The target was an Smr/MutS family protein from Rhodospirillales.

Target sequence: MGESAGIDKRTHDRFRRGRMAIDGRLDLHGMTRERAHQALALFLHRAYERGARCVLVVTGKGTGREGGGVLRRDVPLWLNQAGLRGLVLSFTHAQIRDGGEGALYVLVRRRREGREGSASGSGPGRGSGRARGR

Starting minibinder sequence: QVYINIDNLDEEYEDMYEFLEQLLEMLAEELAEGEFSADERRRIQSLMQFMMKQLMKLRKLMRERERRKQ

This is the structural model for those sequences.
């Protein structure tokens, strides 16, 4: 393996061509359903608040029959439910090298300046709802 | 499969188009360079065809949006 510092040239081509710019990554594999659902919701709300565009959500492939595939099945359903659907424009399974059916690219809805406050509720953005003065 | 929330605002069409276009390019490269079974190749090709159809739909929506702004 004497090639260029251990980085494969074909992997470099994908990276250098500006492939999917991932603004955040959440790994849910190994979590229980309840924990994964809560982690996903928090992650997506934070991504939305920060103006993230595309994030990677890893669910795991679920290679056993002991419910290892529960997250792979349930996460797409949760993304499409009313609680999270308002934060998501689109999602699809990642390419095989990025996890394939065990991961999802999720396009997060962008906050629009012309609609400030319309969906936020009681405070101007999350960061100032409770000032951290002292 | 790809989920698109079409009941979003007109201004989000470009973001969705860029997203799908990048995914399509990544899939095309993976198909050309990767080692896949015949079944895996069929699934990738079907997904690419679906994405191309969605890109065409988005272009139509963006053209219609531009006509409405006239």
């Amino acid at each position: 393996m004497g090639e260029s510092a251990g980085i494969d040239k074909r992997t470099h081509d994908r990276f250098r061509r500006g492939r999917m710019a991932i603004d955040g990554r959440l790994d849910l594999h190994g979590m229980t359903r309840e924990r994964a659902h809560q982690a996903l919701a928090l992650f997506l709300h934070r991504a939305y608040e920060r103006g993230a565009r595309c994030v990677l959500v890893v669910t795991g492939k679920g290679t056993g029959r002991e419910g290892g595939g529960v997250l792979r099945r349930d996460v797409p359903l949760w993304l499409n439910q009313a609680g999270l659907r308002g934060l998501v424009l689109s999602f699809t399974h990642a390419q095989i090298r990025d996890g394939g059916e065990g991961a999802l690219y999720v396009l997060v809805r962008r906050r629009r300046e012309g609609r400030e406050g319309s969906a936020s509720g009681s405070g101007p953005g999350r960061g100032s709802g409770r000032a951290r003065g002292r | 499969q790809v989920y698109i929330n079409i009941d979003n605002l007109d201004e989000e069409y470009e973001d969705m188009y860029e997203f799908l276009e990048q995914l399509l390019e990544m899939l095309a490269e993976e198909l050309a360079e990767g080692e896949f079974s015949a079944d895996e190749r069929r699934r990738i090709q079907s997904l690419m065809q679906f994405m191309m159809k969605q890109l065409m739909k988005l272009r139509k929506l963006m053209r219609e949006r531009e006509r409405r702004k006239q």

All structures and binding outcomes described here were computed, and none was measured.

## Mutant E29L

With E29L, the predicted interaction was essentially undisturbed, and the parent sequence was retained. Glu29, in the binder's first helix, had formed a salt bridge with target Arg17, whereas leucine found no lasting partner. That ion pair therefore appeared dispensable.

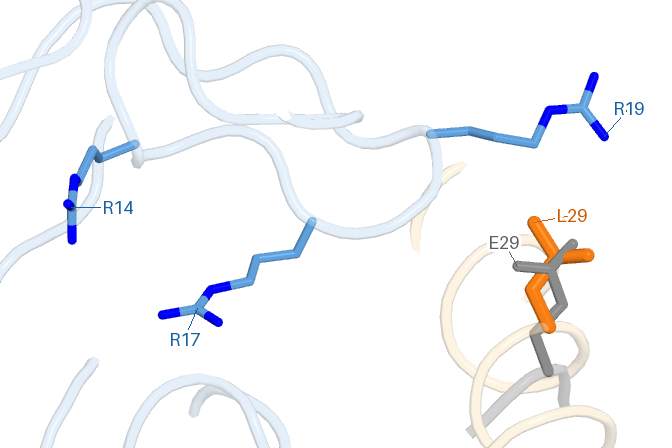
E29L near target Arg14, Arg17 and Arg19, with the old side chain in gray, the new one in orange and target residues in blue. Only one of the repeated predictions is pictured each time, with dashes for its possible hydrogen bonds; a bond that most other predictions lack is treated as absent in the text.

## Mutant E12K

The predicted affinity conferred by E12K trailed that of the parent sequence. Glu12, in the binder's N-terminal loop, had rested against target Leu89 and paired with Arg109. The mutant could not be placed reliably on the target, plausibly because lysine brought a positive charge to an arginine-rich patch.

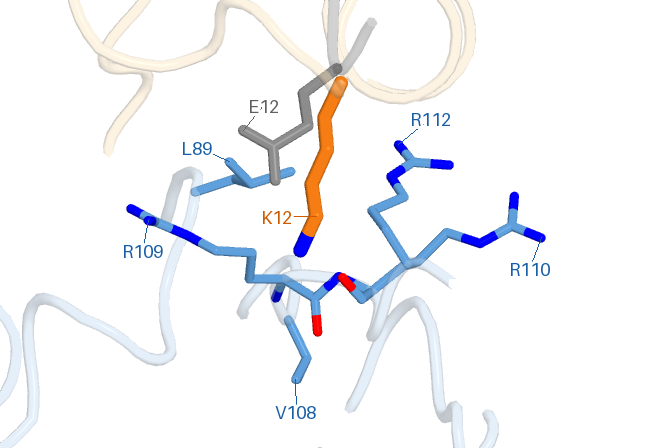
E12K laid onto the earlier design's pose, with target Leu89, Arg109, Arg110 and Arg112.

## Mutant L23V

Modelling indicated that L23V strengthened the interface, and this mutant became the parent sequence. Leu23, in the first helix, had touched target Met20, Thr92 and Tyr105, of which valine kept only Thr92. However, binder Phe19 now reached target Phe91, and binder Glu30 hydrogen-bonded to target Thr11. The shorter side chain may have let the helix settle more favorably against the target's strands.

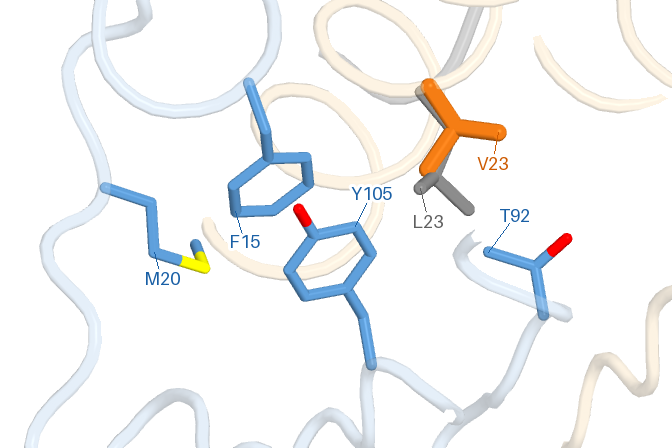
L23V with target Phe15, Met20, Thr92 and Tyr105.

## Mutant F19I

In the F19I mutant, predicted affinity fell far below that of the parent sequence. Phe19, in the first helix, had occupied a largely hydrophobic site formed by target Phe15, Met20, Cys54, Ser90, Phe91, Tyr105 and Leu107. With isoleucine, no dependable binding arrangement emerged. A shorter, branched side chain presumably could not fill the space occupied by the flat aromatic ring.

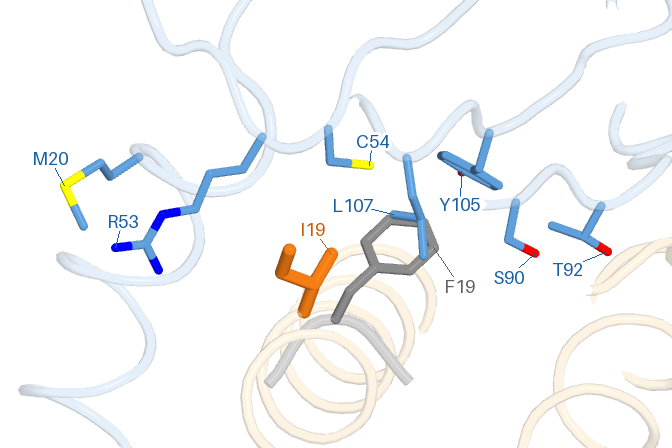
F19I with target Met20, Cys54, Ser90, Tyr105 and Leu107.

## Mutant Y3S+E12I

Owing to Y3S+E12I, the predicted interaction was severely undermined, and the binder's position became uncertain. In the N-terminal loop, Tyr3 had hydrogen-bonded to target Asn80 and Arg85 and lain against Phe91, while its backbone paired with that residue's strand. Serine lacked the ring and reach of tyrosine, and isoleucine could not reproduce the salt bridge from binder Glu12 to target Arg109. The two mutations' contributions could not be separated.

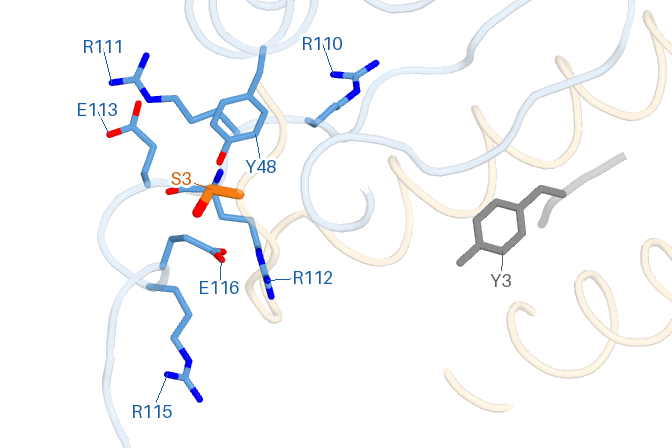
Y3S laid onto the earlier design's pose, with target Tyr48, Arg110, Arg111 and Arg112.

## Mutant E12D+E29N

The predicted affinity conferred by E12D+E29N roughly equalled that of the parent sequence, which was kept. Binder Asp12 preserved the contact with target Leu89 and the salt bridge to Arg109, and also paired with Arg112. Binder Asn29 exchanged a marginal contact with target Arg14 for a hydrogen bond to the Arg17 backbone. Although the mutations were made together, the result suggested that either acid could serve at position 12.

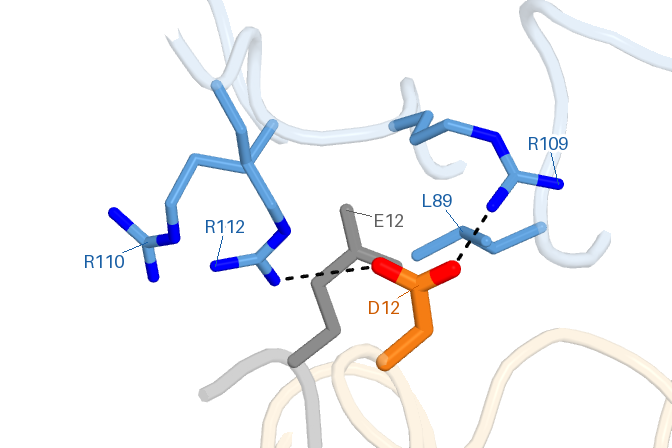
E12D with target Leu89, Arg109, Arg110 and Arg112.

## Mutant E11D+F36Q

According to the model, E11D+F36Q strengthened the interface, and both mutations entered the parent sequence. In the N-terminal loop, Glu11 had lacked a stable partner, and aspartate only grazed target Arg112. In the loop between the helices, glutamine gave up the contacts Phe36 had made with target Ile96 and Arg97. Elsewhere, binder Asp10 gained a salt bridge to target Arg112, and the backbone of binder Asn8 bonded to target Arg109. The benefit may thus have been indirect, and neither mutation could be credited alone.

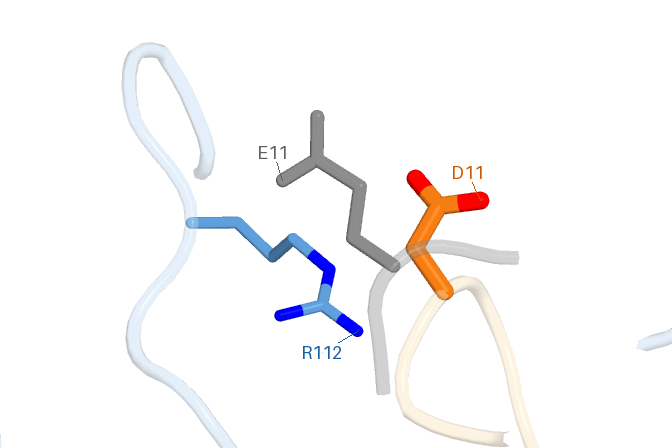
E11D with target Arg112.

## Mutant Q1T

The Q1T mutant approximately matched the parent sequence in predicted affinity and was not adopted. Both glutamine and threonine at the binder's N-terminus hydrogen-bonded to target His93 through their backbone, which probably explained why the side chain mattered little.

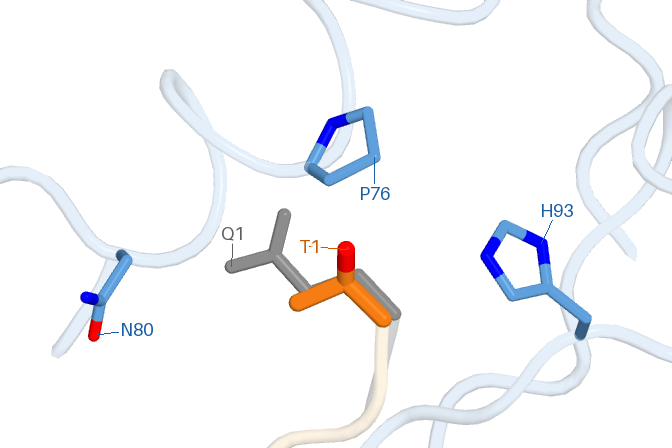
Q1T with target Pro76, Asn80 and His93.

## Mutant E33T

As a result of E33T, the predicted interaction was undermined. Glu33, late in the first helix, had formed salt bridges with target Arg10 and Arg14. Threonine, short and uncharged, made no persistent contact, suggesting that these ion pairs helped to secure this end of the helix.

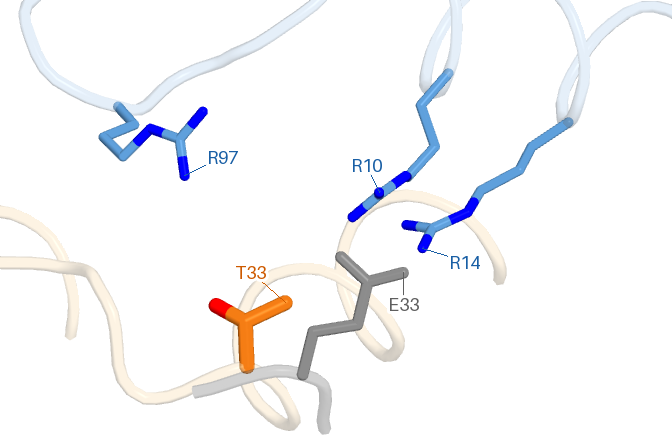
E33T with target Arg10, Arg14 and Arg97.

## Mutant E40Y

The affinity expected for E40Y fell short of that of the parent sequence. Glu40, in the second helix, had lain against target Arg97 and hydrogen-bonded to the backbone of Asp98 and Gly99. Tyrosine contacted target Ile96 and Arg97 and bonded to the Arg97 backbone instead, while binder Arg43 lost its salt bridge to target Glu101. The ring's new contacts apparently did not compensate for the original polar ones.

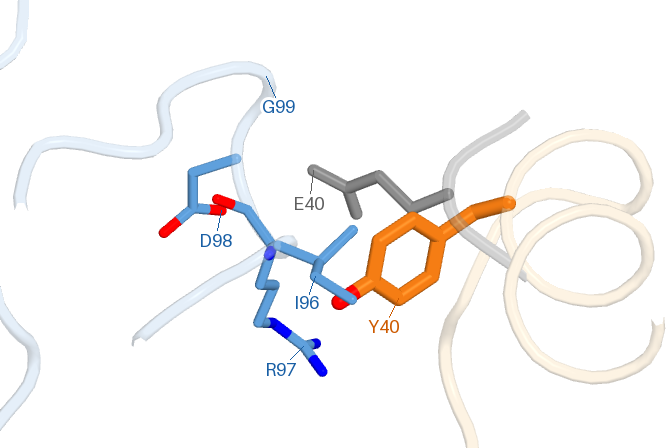
E40Y with target Ile96, Arg97, Asp98 and Gly99.

## Mutant Q22R

The model indicated that Q22R weakened the interface. Gln22, in the first helix, had hydrogen-bonded to the backbone of target Phe15, Arg19 and Met20. Arginine still touched Arg19 and Met20 but lost those bonds, and binder Phe19 and Met26 lost contact with target Phe15. A compact, neutral amide probably suited this arginine-bordered site better than a long cation.

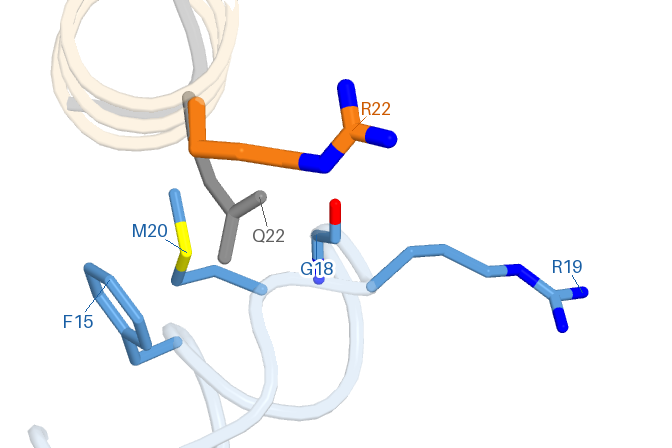
Q22R with target Phe15, Gly18, Arg19 and Met20.

## Mutant E40Q

For the E40Q mutant, predicted affinity decreased relative to the parent sequence. Glutamine kept the contact with target Arg97 but, like tyrosine, lost the hydrogen bonds to the Asp98 and Gly99 backbone. Because glutamine is nearly the same size as glutamate, the carboxylate, a strong acceptor for backbone amides, was probably what this position required.

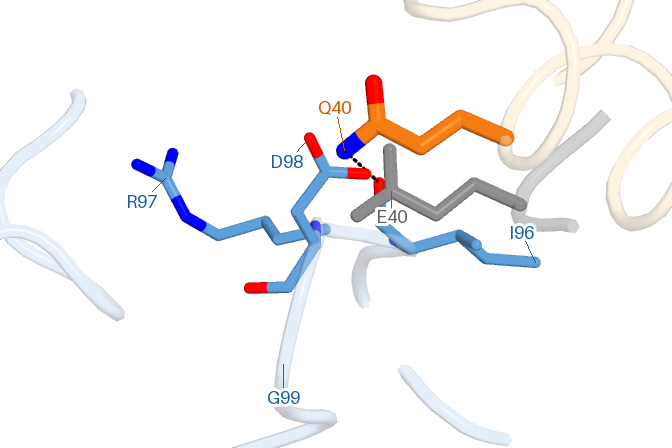
E40Q with target Ile96, Arg97, Asp98 and Gly99.

## Mutant E29F

With E29F, the modelled interaction was greatly undermined. Binder Glu29 had by now been resting against target Arg14, whereas phenylalanine lay against Arg17 and Gly18. Contacts were also lost between binder Phe19 and target Phe15, and between binder Met16 and target Leu107. Since leucine and asparagine had been tolerated in earlier backgrounds, the bulky ring was a likelier cause than the lost charge, although the contacts did not fully explain so large a decline.

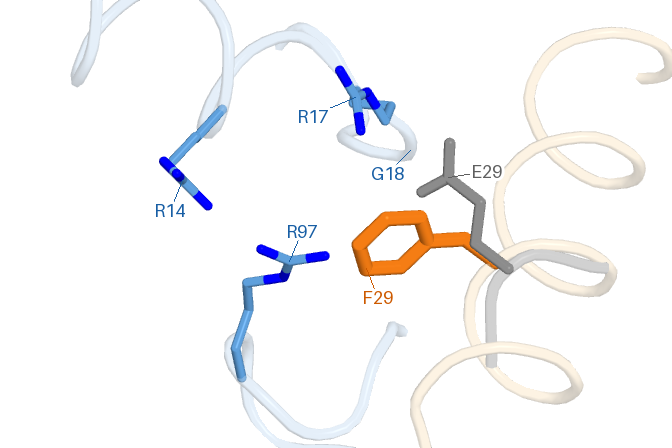
E29F with target Arg14, Arg17, Gly18 and Arg97.

## Mutant E30Y

The computed affinity conferred by E30Y was about equal to that of the parent sequence, which remained in place. Glu30, in the first helix, had only brushed target Arg14, Ile96 and Arg97. Tyrosine settled against Ile96 and Arg97, but binder Asn5 lost its backbone pairing with target Leu89, and binder Glu40 lost contact with target Arg97. These gains and losses may have cancelled.

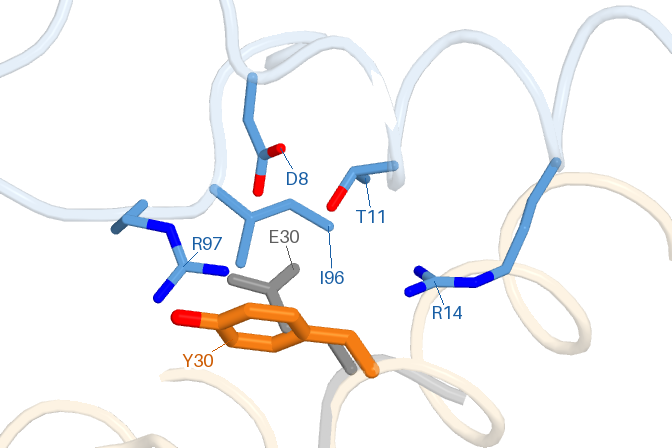
E30Y with target Thr11, Arg14, Ile96 and Arg97.

## Mutant F19M

Modelling showed F19M weakening the interface severely. Methionine replaced the ring that had sat among target Met20, Cys54, Tyr105 and Leu107, and no reliable placement of the binder was found. Neither branched isoleucine nor flexible methionine had substituted for Phe19, implying that the site needed its aromatic shape as well as its hydrophobicity.

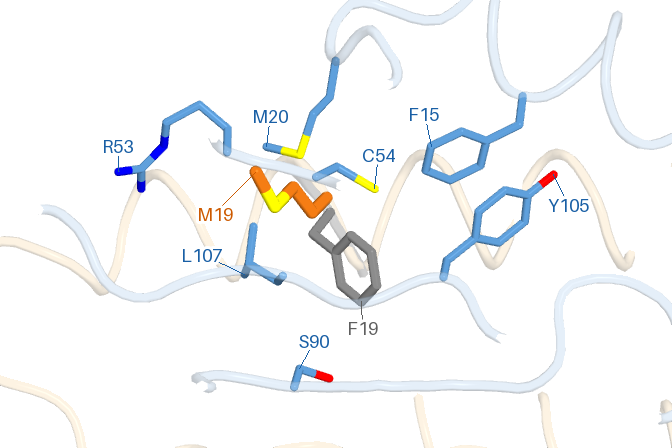
F19M laid onto the earlier design's pose, with target Phe15, Met20, Cys54, Tyr105 and Leu107.

## Mutant M16S

In the M16S mutant, predicted affinity increased relative to the parent sequence, and the mutation was carried forward. Met16, early in the first helix, had lain across target Leu89, Ser90 and Leu107, which serine scarcely reached. The binder shifted, bringing its Phe19 against target Phe91, its Val23 against target Tyr105, and its Asn8 into a hydrogen bond with the target Arg85 backbone. Binder Asn5 meanwhile lost its pairing with target Leu89. Removing bulk may have allowed the helix to seat itself better.

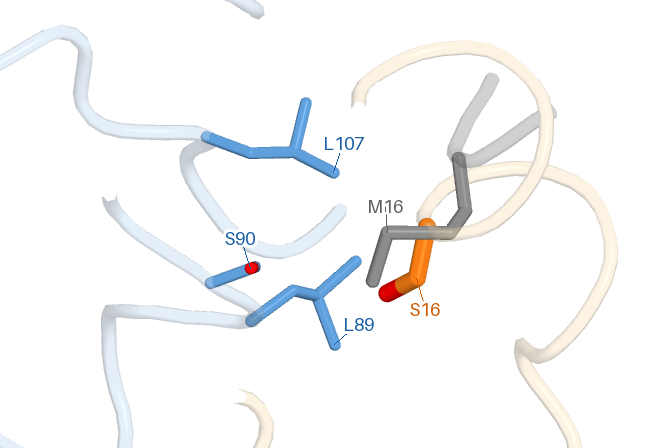
M16S with target Leu89, Ser90 and Leu107.

## Mutant N8Y

Following N8Y, the predicted interaction was largely undisturbed, and the mutation was not kept. Asn8, in the N-terminal loop, had hydrogen-bonded to the target Arg85 backbone and, through its own backbone, to target Arg109. Tyrosine instead lay against target Leu89, which binder Leu9 no longer touched, while binder Asp7 paired with target Arg85. One set of contacts seemed to have replaced another of similar value.

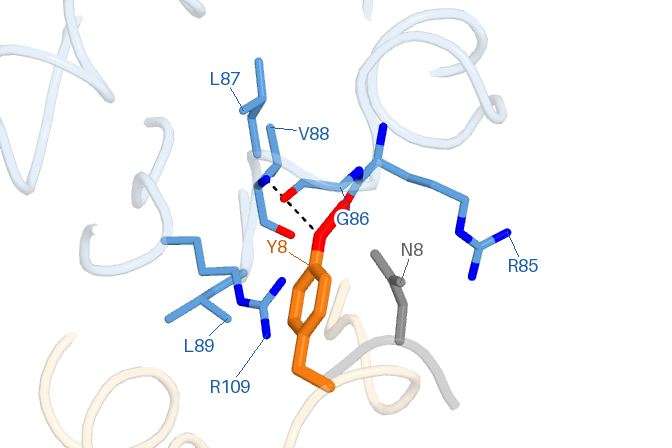
N8Y with the old binder laid onto the new pose, showing target Arg85, Val88, Leu89 and Arg109.

## The resulting design and the target's preferences

The best design carried E11D+M16S+L23V+F36Q. It was predicted to bind far better than the starting minibinder, with a confidently modelled interface.

Final sequence: QVYINIDNLDDEYEDSYEFLEQVLEMLAEELAEGEQSADERRRIQSLMQFMMKQLMKLRKLMRERERRKQ

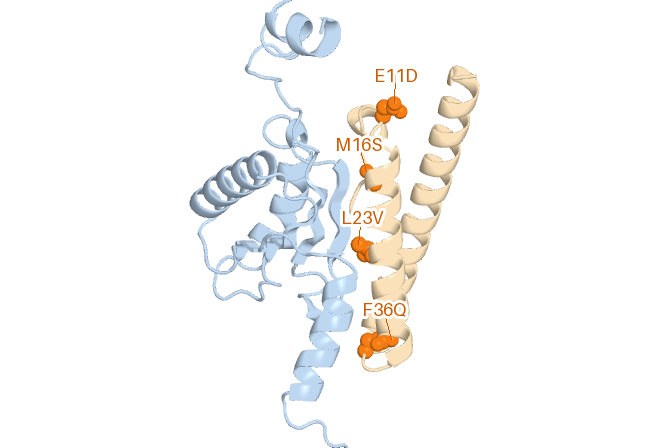
The final complex, with the target in pale blue, the binder in pale orange and side chains that differ from the start as orange spheres.

The predictions favored an interface centered on binder Phe19, with its ring among target Met20, Cys54, Phe91, Tyr105 and Leu107, flanked by smaller side chains, serine at position 16 and valine at 23. Binder Met26 extended this surface toward target Gln95, and the backbone of binder Tyr3 paired with the target strand at Phe91.

Around this core, the predictions favored acids facing the target's arginines. In the final model, binder Asp10, Glu12, Asp15 and Glu33 paired with target Arg112, Arg109, Arg53 and Arg110, and Arg97, respectively. Glutamine was preferred at binder position 22 and glutamate at 40, although both had lost their hydrogen bonds to the target backbone in the final pose. Positions 1, 8 and 30 tolerated the substitutions tried. The changes to avoid, by these predictions, were aliphatic replacements for Phe19, positive charge at 12 or 22, loss of the acid at 33 or 40, phenylalanine at 29, and the combined loss of Tyr3 and Glu12.